Interviewer: The target is a bacterial glutaredoxin, with this sequence: MAKVVIYTVDYCPYCNKAKKLLKEKCIEFEDHDITANETEGRKQLGEMLGIEGRVSVPQIIINGKHIGGYTDLKALDESGKLDELFNSPTN

The starting design is an antibody Fv: VH: EVQLVESGGGLVQPGGSLRLSCAASGFTLRRFIMHWVRQAPGKGLEWVGWIWAKVGQTDYADSVKGRFTISADTSKNTAYLQMNSLRAEDTAVYYCARLTSRRNYWGQGTLVTVSS VL: DIQMTQSPSSLSASVGDRVTITCRASQDIGSYLAWYQQKPGKAPKLLIYSATSLQSGVPSRFSGSGSGTDFTLTISSLQPEDFATYYCQQLLFQPDTFGQGTKVEIK

Co-folded model of the target and the binder:
């Protein structure tokens, strides 16, 4: 079963754009909002993704694969690959 | 320092079972996607499956679905691969790994031999 | 499943040679591709992520190129420590698929 995990902060415009895109595509997602402990949240997110320095938000993971941020999600959608990820009968 | 140490490999008969352990140190295992990857002697790498304990999700390669189970014991900072109904083609070195898009950590591997 | 086909399966080369290894995906995977080096008895080591980005600590003689379905790993001047097997892996679709590997041997 395909699963989307997104890491966000509540004031981030690109985070809101990413969630809007997912909602418009009827894709369910788990929102990991790190606003309340943002400094530690960004540190842990960077470690999880292997990103040195300050990690940006949003960060999007689909079926355990790190897709990237909003621009990367939008590129997958525009190319049709996002739909392919959720229409596969083998998952 | 991040370290992964696999253990539990050995010789087992076809149809048998074996449980592999992946002891992690230097990081909190439950927060990371942990993978099992195997390599048959003289052959290439084959992804087996992953667990993301914090999110409560696992996935498996078709070749092992229904026979292998990945689990984690967060109190011991350890992941497990339970292998049931073993076949000769499961003979391989099994690696556990913390794989991210930009940084990977692998254990040393543990050999599983399935033979009569 | 996505098929990842590497070419060649093996090659012999001399120190100082330029070595090129290719990887073809059975469908468009964008830039979601990694390259690994593996020496006998050792776990794989990440060289290139996101098709073209050099991992920290990897010598600059290694480079990756391509997107979509066709990808290339290049070693500009082969060194003695580069004799190993190289794998590509796609990281967009489930399951994570590796190529068959390319063994680079000393001539």

How does it sit on the target?

Designer: Numbering sequentially along each chain, heavy-chain W52 lies against target V5, Y7, M48 and I61, while heavy-chain F32 and T100 cover the target helix from E47 to L49. Light-chain Y32, L92 and F93 meet a hydrophobic patch of target I67, L76 and L85, and light-chain D28 and D96 pair with target K81 and K65. All structures and outcomes here are computed rather than measured, so real binding may differ.

Interviewer: Does light-chain L91->D do anything to binding at all?

Designer: Yes, it weakens predicted binding. Leucine only grazes target K65, whereas aspartate forms a salt bridge with it. But light-chain Q94 loses its hydrogen bond to that lysine and its contact with target N91, so the trade may cost more than it brings.

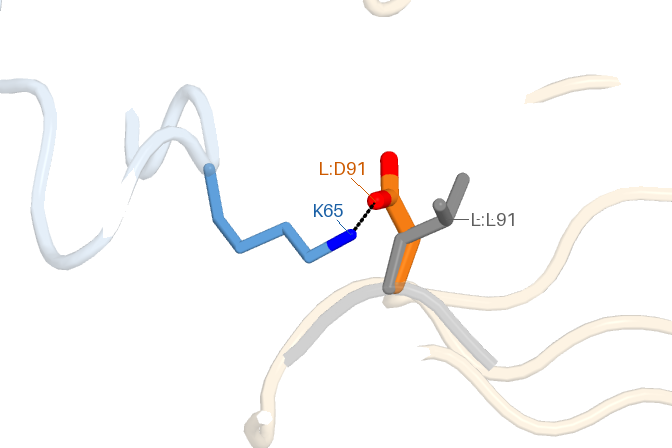
Light-chain L91->D beside target K65, with the old side chain gray, the new one orange and the target blue. Throughout, dashed lines are the polar contacts of just the one model drawn; only those that persist from model to model count as bonds in the text.

Interviewer: Do heavy-chain S101->G and R102->G, with light-chain Y32->D, reduce binding?

Designer: Yes, sharply in the prediction, and the binder has no reliable placement. In the incumbent, the serine hydrogen-bonds to target H66, the arginine rests on target I51, and the tyrosine lies against target I67 and bonds to its backbone. The glycines may also loosen the loop, but I can't divide the blame.

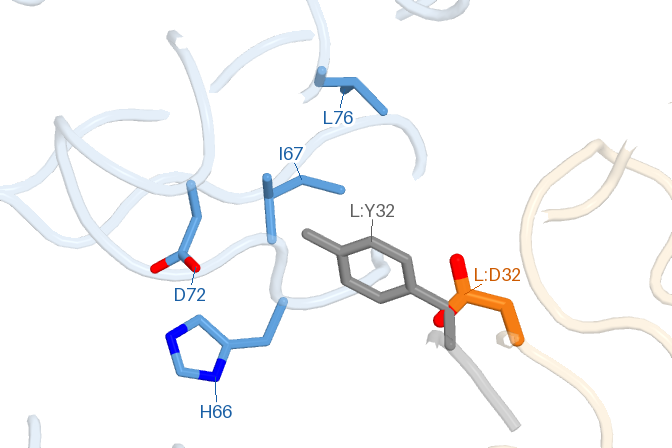
Light-chain Y32->D near target H66, I67, D72 and L76.

Interviewer: Does light-chain Q94->W with D96->E improve binding, or is it a liability?

Designer: It's a large predicted liability. The original glutamine and aspartate both hold target K65, by a hydrogen bond and a salt bridge. A bulky ring and a longer acid may spoil that geometry, though the new pose is too uncertain to tell.

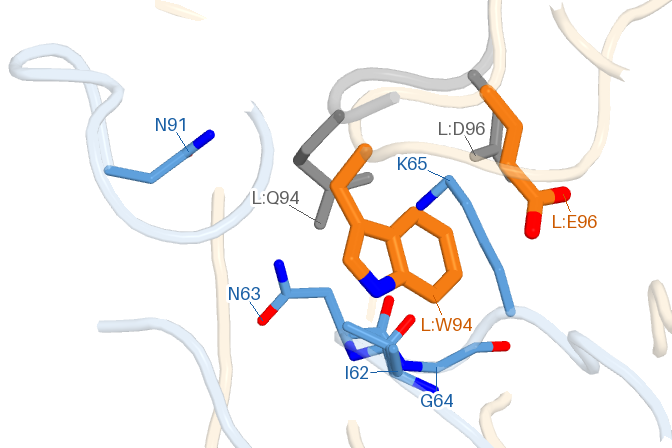
Light-chain Q94->W and D96->E overlaid on the earlier pose, near target N63, K65 and N91.

Interviewer: Gain, loss or no change from heavy-chain T100->V with light-chain D28->N and F93->I?

Designer: A large computed loss, with no settled pose. Valine lacks threonine's hydroxyl for bonding to the backbone of target L49, asparagine lacks the charge that pairs with target K81, and isoleucine replaces a ring resting on target L85. Any of these could matter.

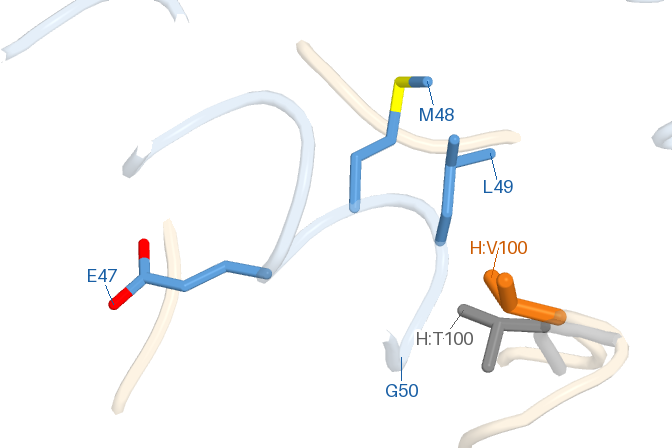
Heavy-chain T100->V overlaid on the earlier pose, near target E47, M48, L49 and G50.

Interviewer: Might light-chain D28->Y make this a weaker binder?

Designer: Yes, it's predicted to be much weaker. The aspartate lies against target K81 and forms a salt bridge, which neutral tyrosine cannot do. This mutation alone leaves the placement uncertain, suggesting that the charge matters, the ring doesn't fit, or both.

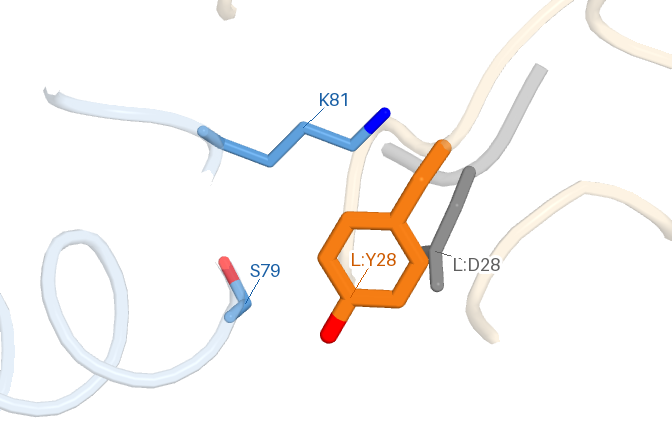
Light-chain D28->Y beside target S79 and K81.

Interviewer: Any binding penalty from heavy-chain R98->G with light-chain L91->I and L92->A?

Designer: Yes, a steep one is expected. Heavy-chain R98 and light-chain L91 only brush target E47 and K65, but light-chain L92 nestles against target L76 and L85. Alanine may be too short to cover them, although three mutations and an unresolved pose leave the cause open.

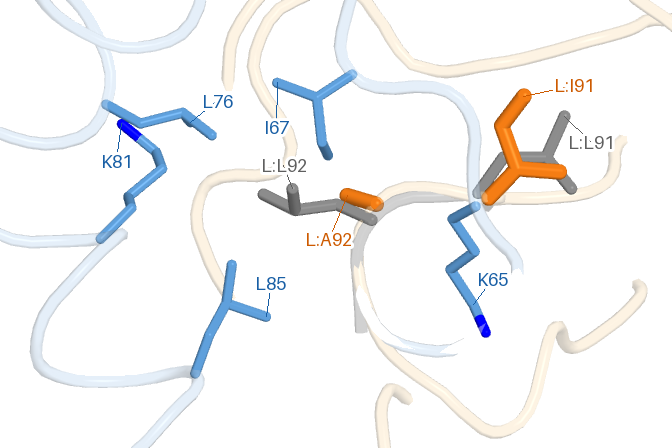
Light-chain L92->A and L91->I overlaid on the earlier pose, near target K65, L76 and L85.

Interviewer: Do heavy-chain R31->S and light-chain Q94->Y do anything to binding?

Designer: Yes, they greatly weaken modelled binding. Arginine's contact with target Q44 gives way to a faint touch of serine on target M48. Tyrosine skims target N63 and K65 without keeping glutamine's hydrogen bond to the lysine. Light-chain L92 gains contact with target K81, apparently too little to compensate.

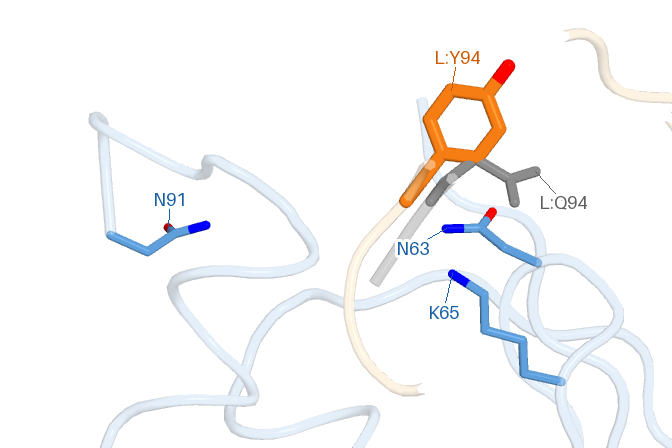
Light-chain Q94->Y near target N63, K65 and N91.

Interviewer: Does heavy-chain R102->L with light-chain G30->Y and F93->D reduce binding?

Designer: Yes, predicted binding falls a long way, and the candidate has no dependable pose. Leucine replaces the arginine on target I51, tyrosine adds bulk where glycine just reaches target K81, and aspartate puts a charge where phenylalanine covers target L85. Crowding or a poorly accommodated charge could each contribute.

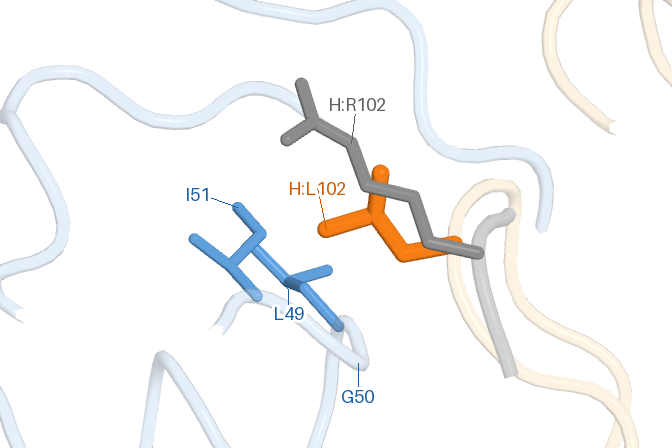
Heavy-chain R102->L overlaid on the earlier pose, near target L49, G50 and I51.

Interviewer: Are heavy-chain R98->Y and T100->R, with light-chain F93->K, an improvement or a liability?

Designer: A severe liability in the prediction. The original arginine hardly meets target E47, but the threonine sits on target M48 and L49, and the phenylalanine on target L85. Long, charged replacements probably suit those greasy surfaces poorly, though the new contacts can't be established.

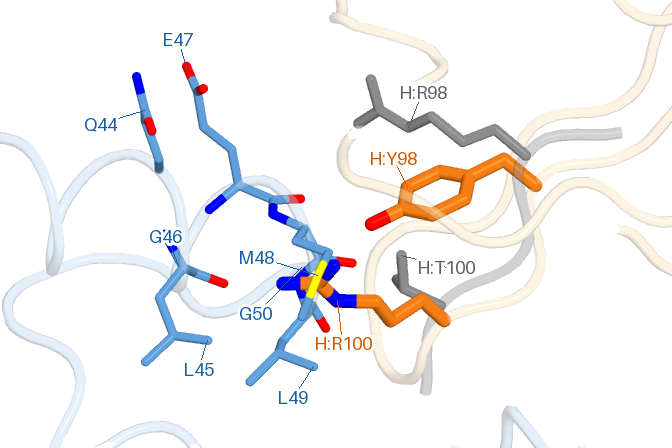
Heavy-chain T100->R and R98->Y overlaid on the earlier pose, along target Q44 through G50.

Interviewer: Gain, loss or no change from heavy-chain K54->R and light-chain Y32->S?

Designer: A big predicted loss, without a clear placement. The lysine only grazes target H32, and arginine keeps its charge. Serine gives up the ring lying on target I67 and probably can't reach that residue's backbone. I suspect the missing tyrosine, but this pair doesn't isolate it.

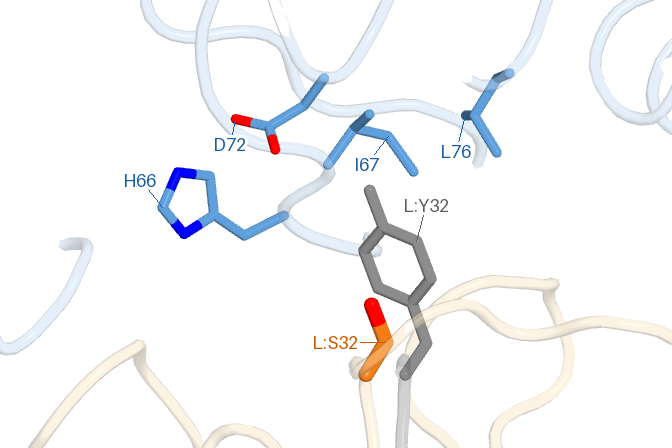
Light-chain Y32->S overlaid on the earlier pose, near target H66, I67, D72 and L76.

Interviewer: I wonder whether heavy-chain T58->N makes this a weaker binder.

Designer: It's predicted to be stronger, in fact, and becomes the incumbent. Neither side chain makes steady contact with the target in this comparison, and light-chain Q94 loses its contact with target N91. The contacts don't explain the gain.

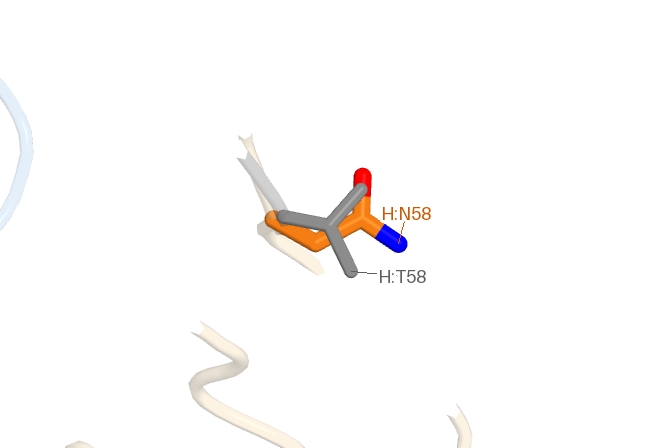
Heavy-chain T58->N, with no target residue close enough to be drawn.

Interviewer: With that carried forward, any penalty from light-chain L92->M?

Designer: Yes, a large computed penalty, and the pose becomes unreliable. In the incumbent, leucine rests against target L76 on a helix. Methionine is also hydrophobic, but unbranched and more flexible, so the site seems sensitive to shape.

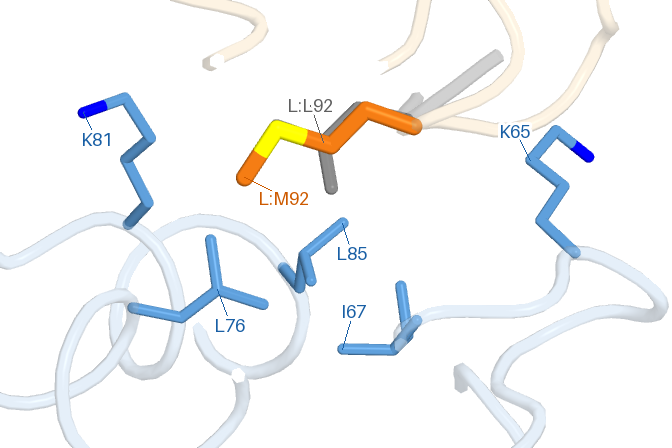
Light-chain L92->M overlaid on the earlier pose, near target I67, L76 and L85.

Interviewer: Does light-chain L92->F affect binding at all?

Designer: Yes, it weakens predicted binding greatly, again with no trustworthy pose. A broad, flat ring may not fit where leucine meets target L76. Together with the methionine result, that suggests hydrophobicity alone isn't enough here.

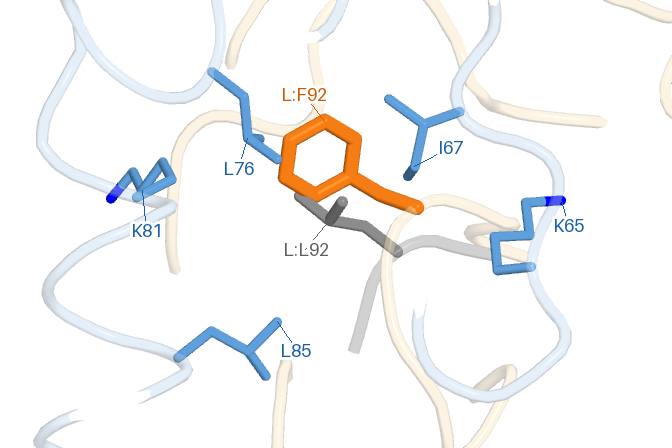
Light-chain L92->F near target I67, L76 and L85.

Interviewer: Do heavy-chain R31->N and I33->W, with light-chain L91->Y, reduce binding?

Designer: Yes, by a wide predicted margin. Asparagine loses arginine's contact with target Q44 and only brushes target M48. Yet tryptophan extends isoleucine's contact with target G64 to M48, L49 and I61, and bonds to the G64 backbone, while tyrosine meets target K65 more fully than leucine. Those added contacts don't explain the loss; strain or the missing arginine might.

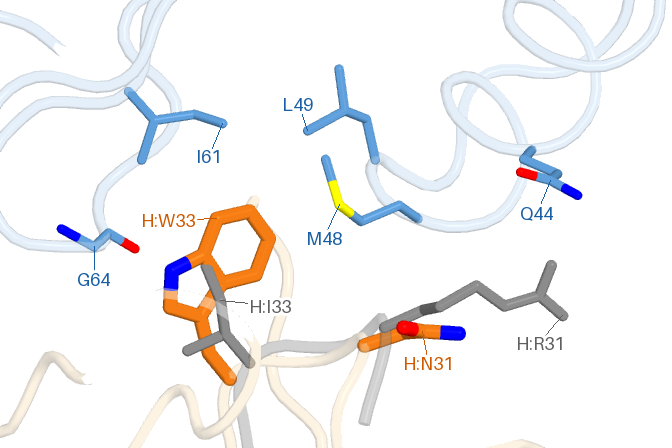
Heavy-chain I33->W and R31->N near target Q44, M48, L49, I61 and G64.

Interviewer: Does heavy-chain R102->Q with light-chain F93->Y and Q94->T improve binding, or is it a liability?

Designer: It improves predicted binding, and all three join the incumbent. Glutamine keeps arginine's contact with target I51 but not G50. Tyrosine still covers target L85 and turns simple contact with target E84 into a hydrogen bond, while threonine preserves the bond to target K65. Tyrosine's hydroxyl plausibly suits that acid, but the credit belongs to the group.

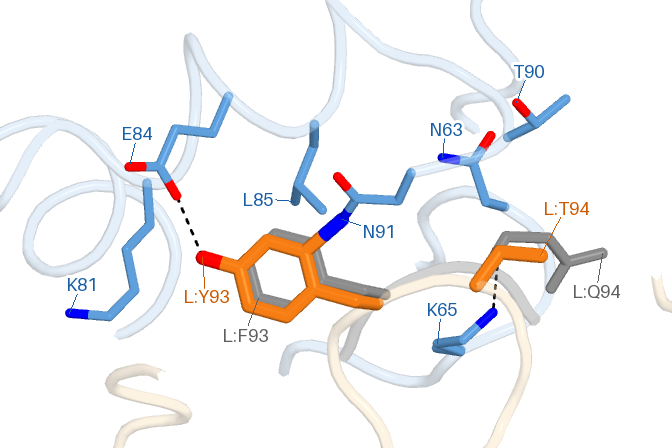
Light-chain F93->Y and Q94->T near target K65, E84 and L85.

Interviewer: Gain, loss or no change from heavy-chain R103->N?

Designer: Essentially no change in the prediction, so the incumbent stays. Arginine's salt bridge with target E52 disappears, and asparagine merely skims target G50. That bridge seems to contribute little overall.

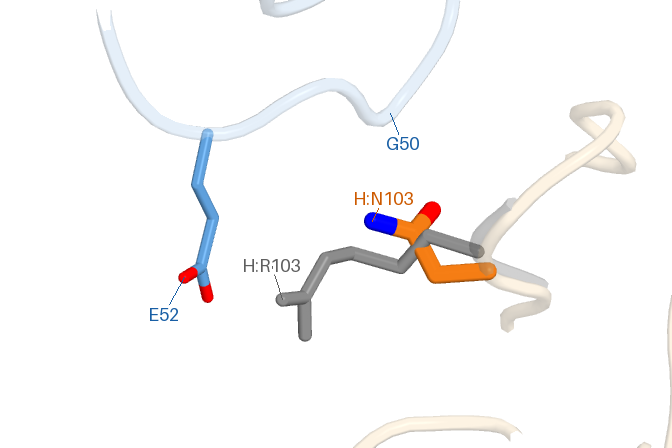
Heavy-chain R103->N near target G50 and E52.

Interviewer: Might heavy-chain T100->L together with R103->N make a weaker binder?

Designer: No, it's expected to be stronger, and both are kept. Threonine touches target L49 and bonds to its backbone; leucine gives up that bond but reaches target M48, L49, I61, K65 and H66. Asparagine, in place of the bridge to target E52, now bonds to the backbone of target E47 and M48, touches G50, and pairs backbone to backbone with L49.

Between them, heavy-chain S101 gains contact with target L49, and heavy-chain Q102 moves from target I51 to G50 and adds a backbone bond to L49. Since R103->N alone is neutral, leucine appears to make the difference, perhaps by reseating the loop so the asparagine can help.

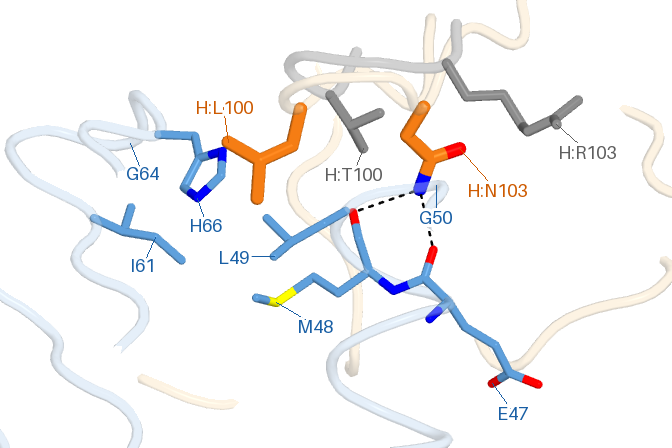
Heavy-chain T100->L and R103->N near target E47, M48, L49, G50, I61 and H66.

Interviewer: Which design comes out best overall?

Designer: That candidate, with this sequence: VH: EVQLVESGGGLVQPGGSLRLSCAASGFTLRRFIMHWVRQAPGKGLEWVGWIWAKVGQNDYADSVKGRFTISADTSKNTAYLQMNSLRAEDTAVYYCARLLSQNNYWGQGTLVTVSS VL: DIQMTQSPSSLSASVGDRVTITCRASQDIGSYLAWYQQKPGKAPKLLIYSATSLQSGVPSRFSGSGSGTDFTLTISSLQPEDFATYYCQQLLYTPDTFGQGTKVEIK

It carries heavy-chain T58->N, T100->L, R102->Q and R103->N, plus light-chain F93->Y and Q94->T. Its predicted binding is far better than the starting design's, and its interface is confidently modelled.

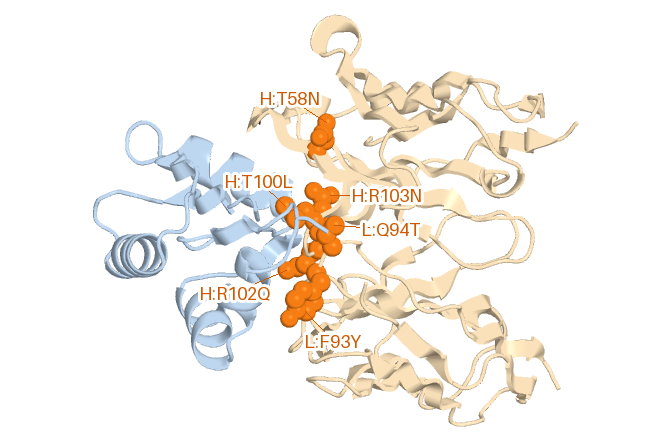
The final complex, with the target pale blue, the binder pale orange and side chains that differ from the start as orange spheres.

Interviewer: So what does this target want from a binder?

Designer: The predictions favor hydrophobic cover over target M48, L49 and I61, supplied by heavy-chain L100 alongside the aromatic F32 and W52, though those two are never varied. Beside that, they favor neutral polar residues at heavy-chain 101 to 103, bonding to target H66 and to the backbone where the helix ends at target L49.

On the light chain, they favor tyrosine at 32 against target I67, leucine at 92 against target L76, and an aromatic at 93 over target L85, with a hydroxyl for target E84. They also favor acids at light-chain 28 and 96 for target K81 and K65, and a modestly sized hydrogen-bonding side chain at light-chain 94.

They argue against reshaping light-chain L92, swapping light-chain D28 for a ring, or adding another acid at light-chain 91. Less certainly, because the mutations come in groups, they disfavor shrinking light-chain Y32 or heavy-chain R31, placing large rings at light-chain 94, and putting charges on the hydrophobic patches.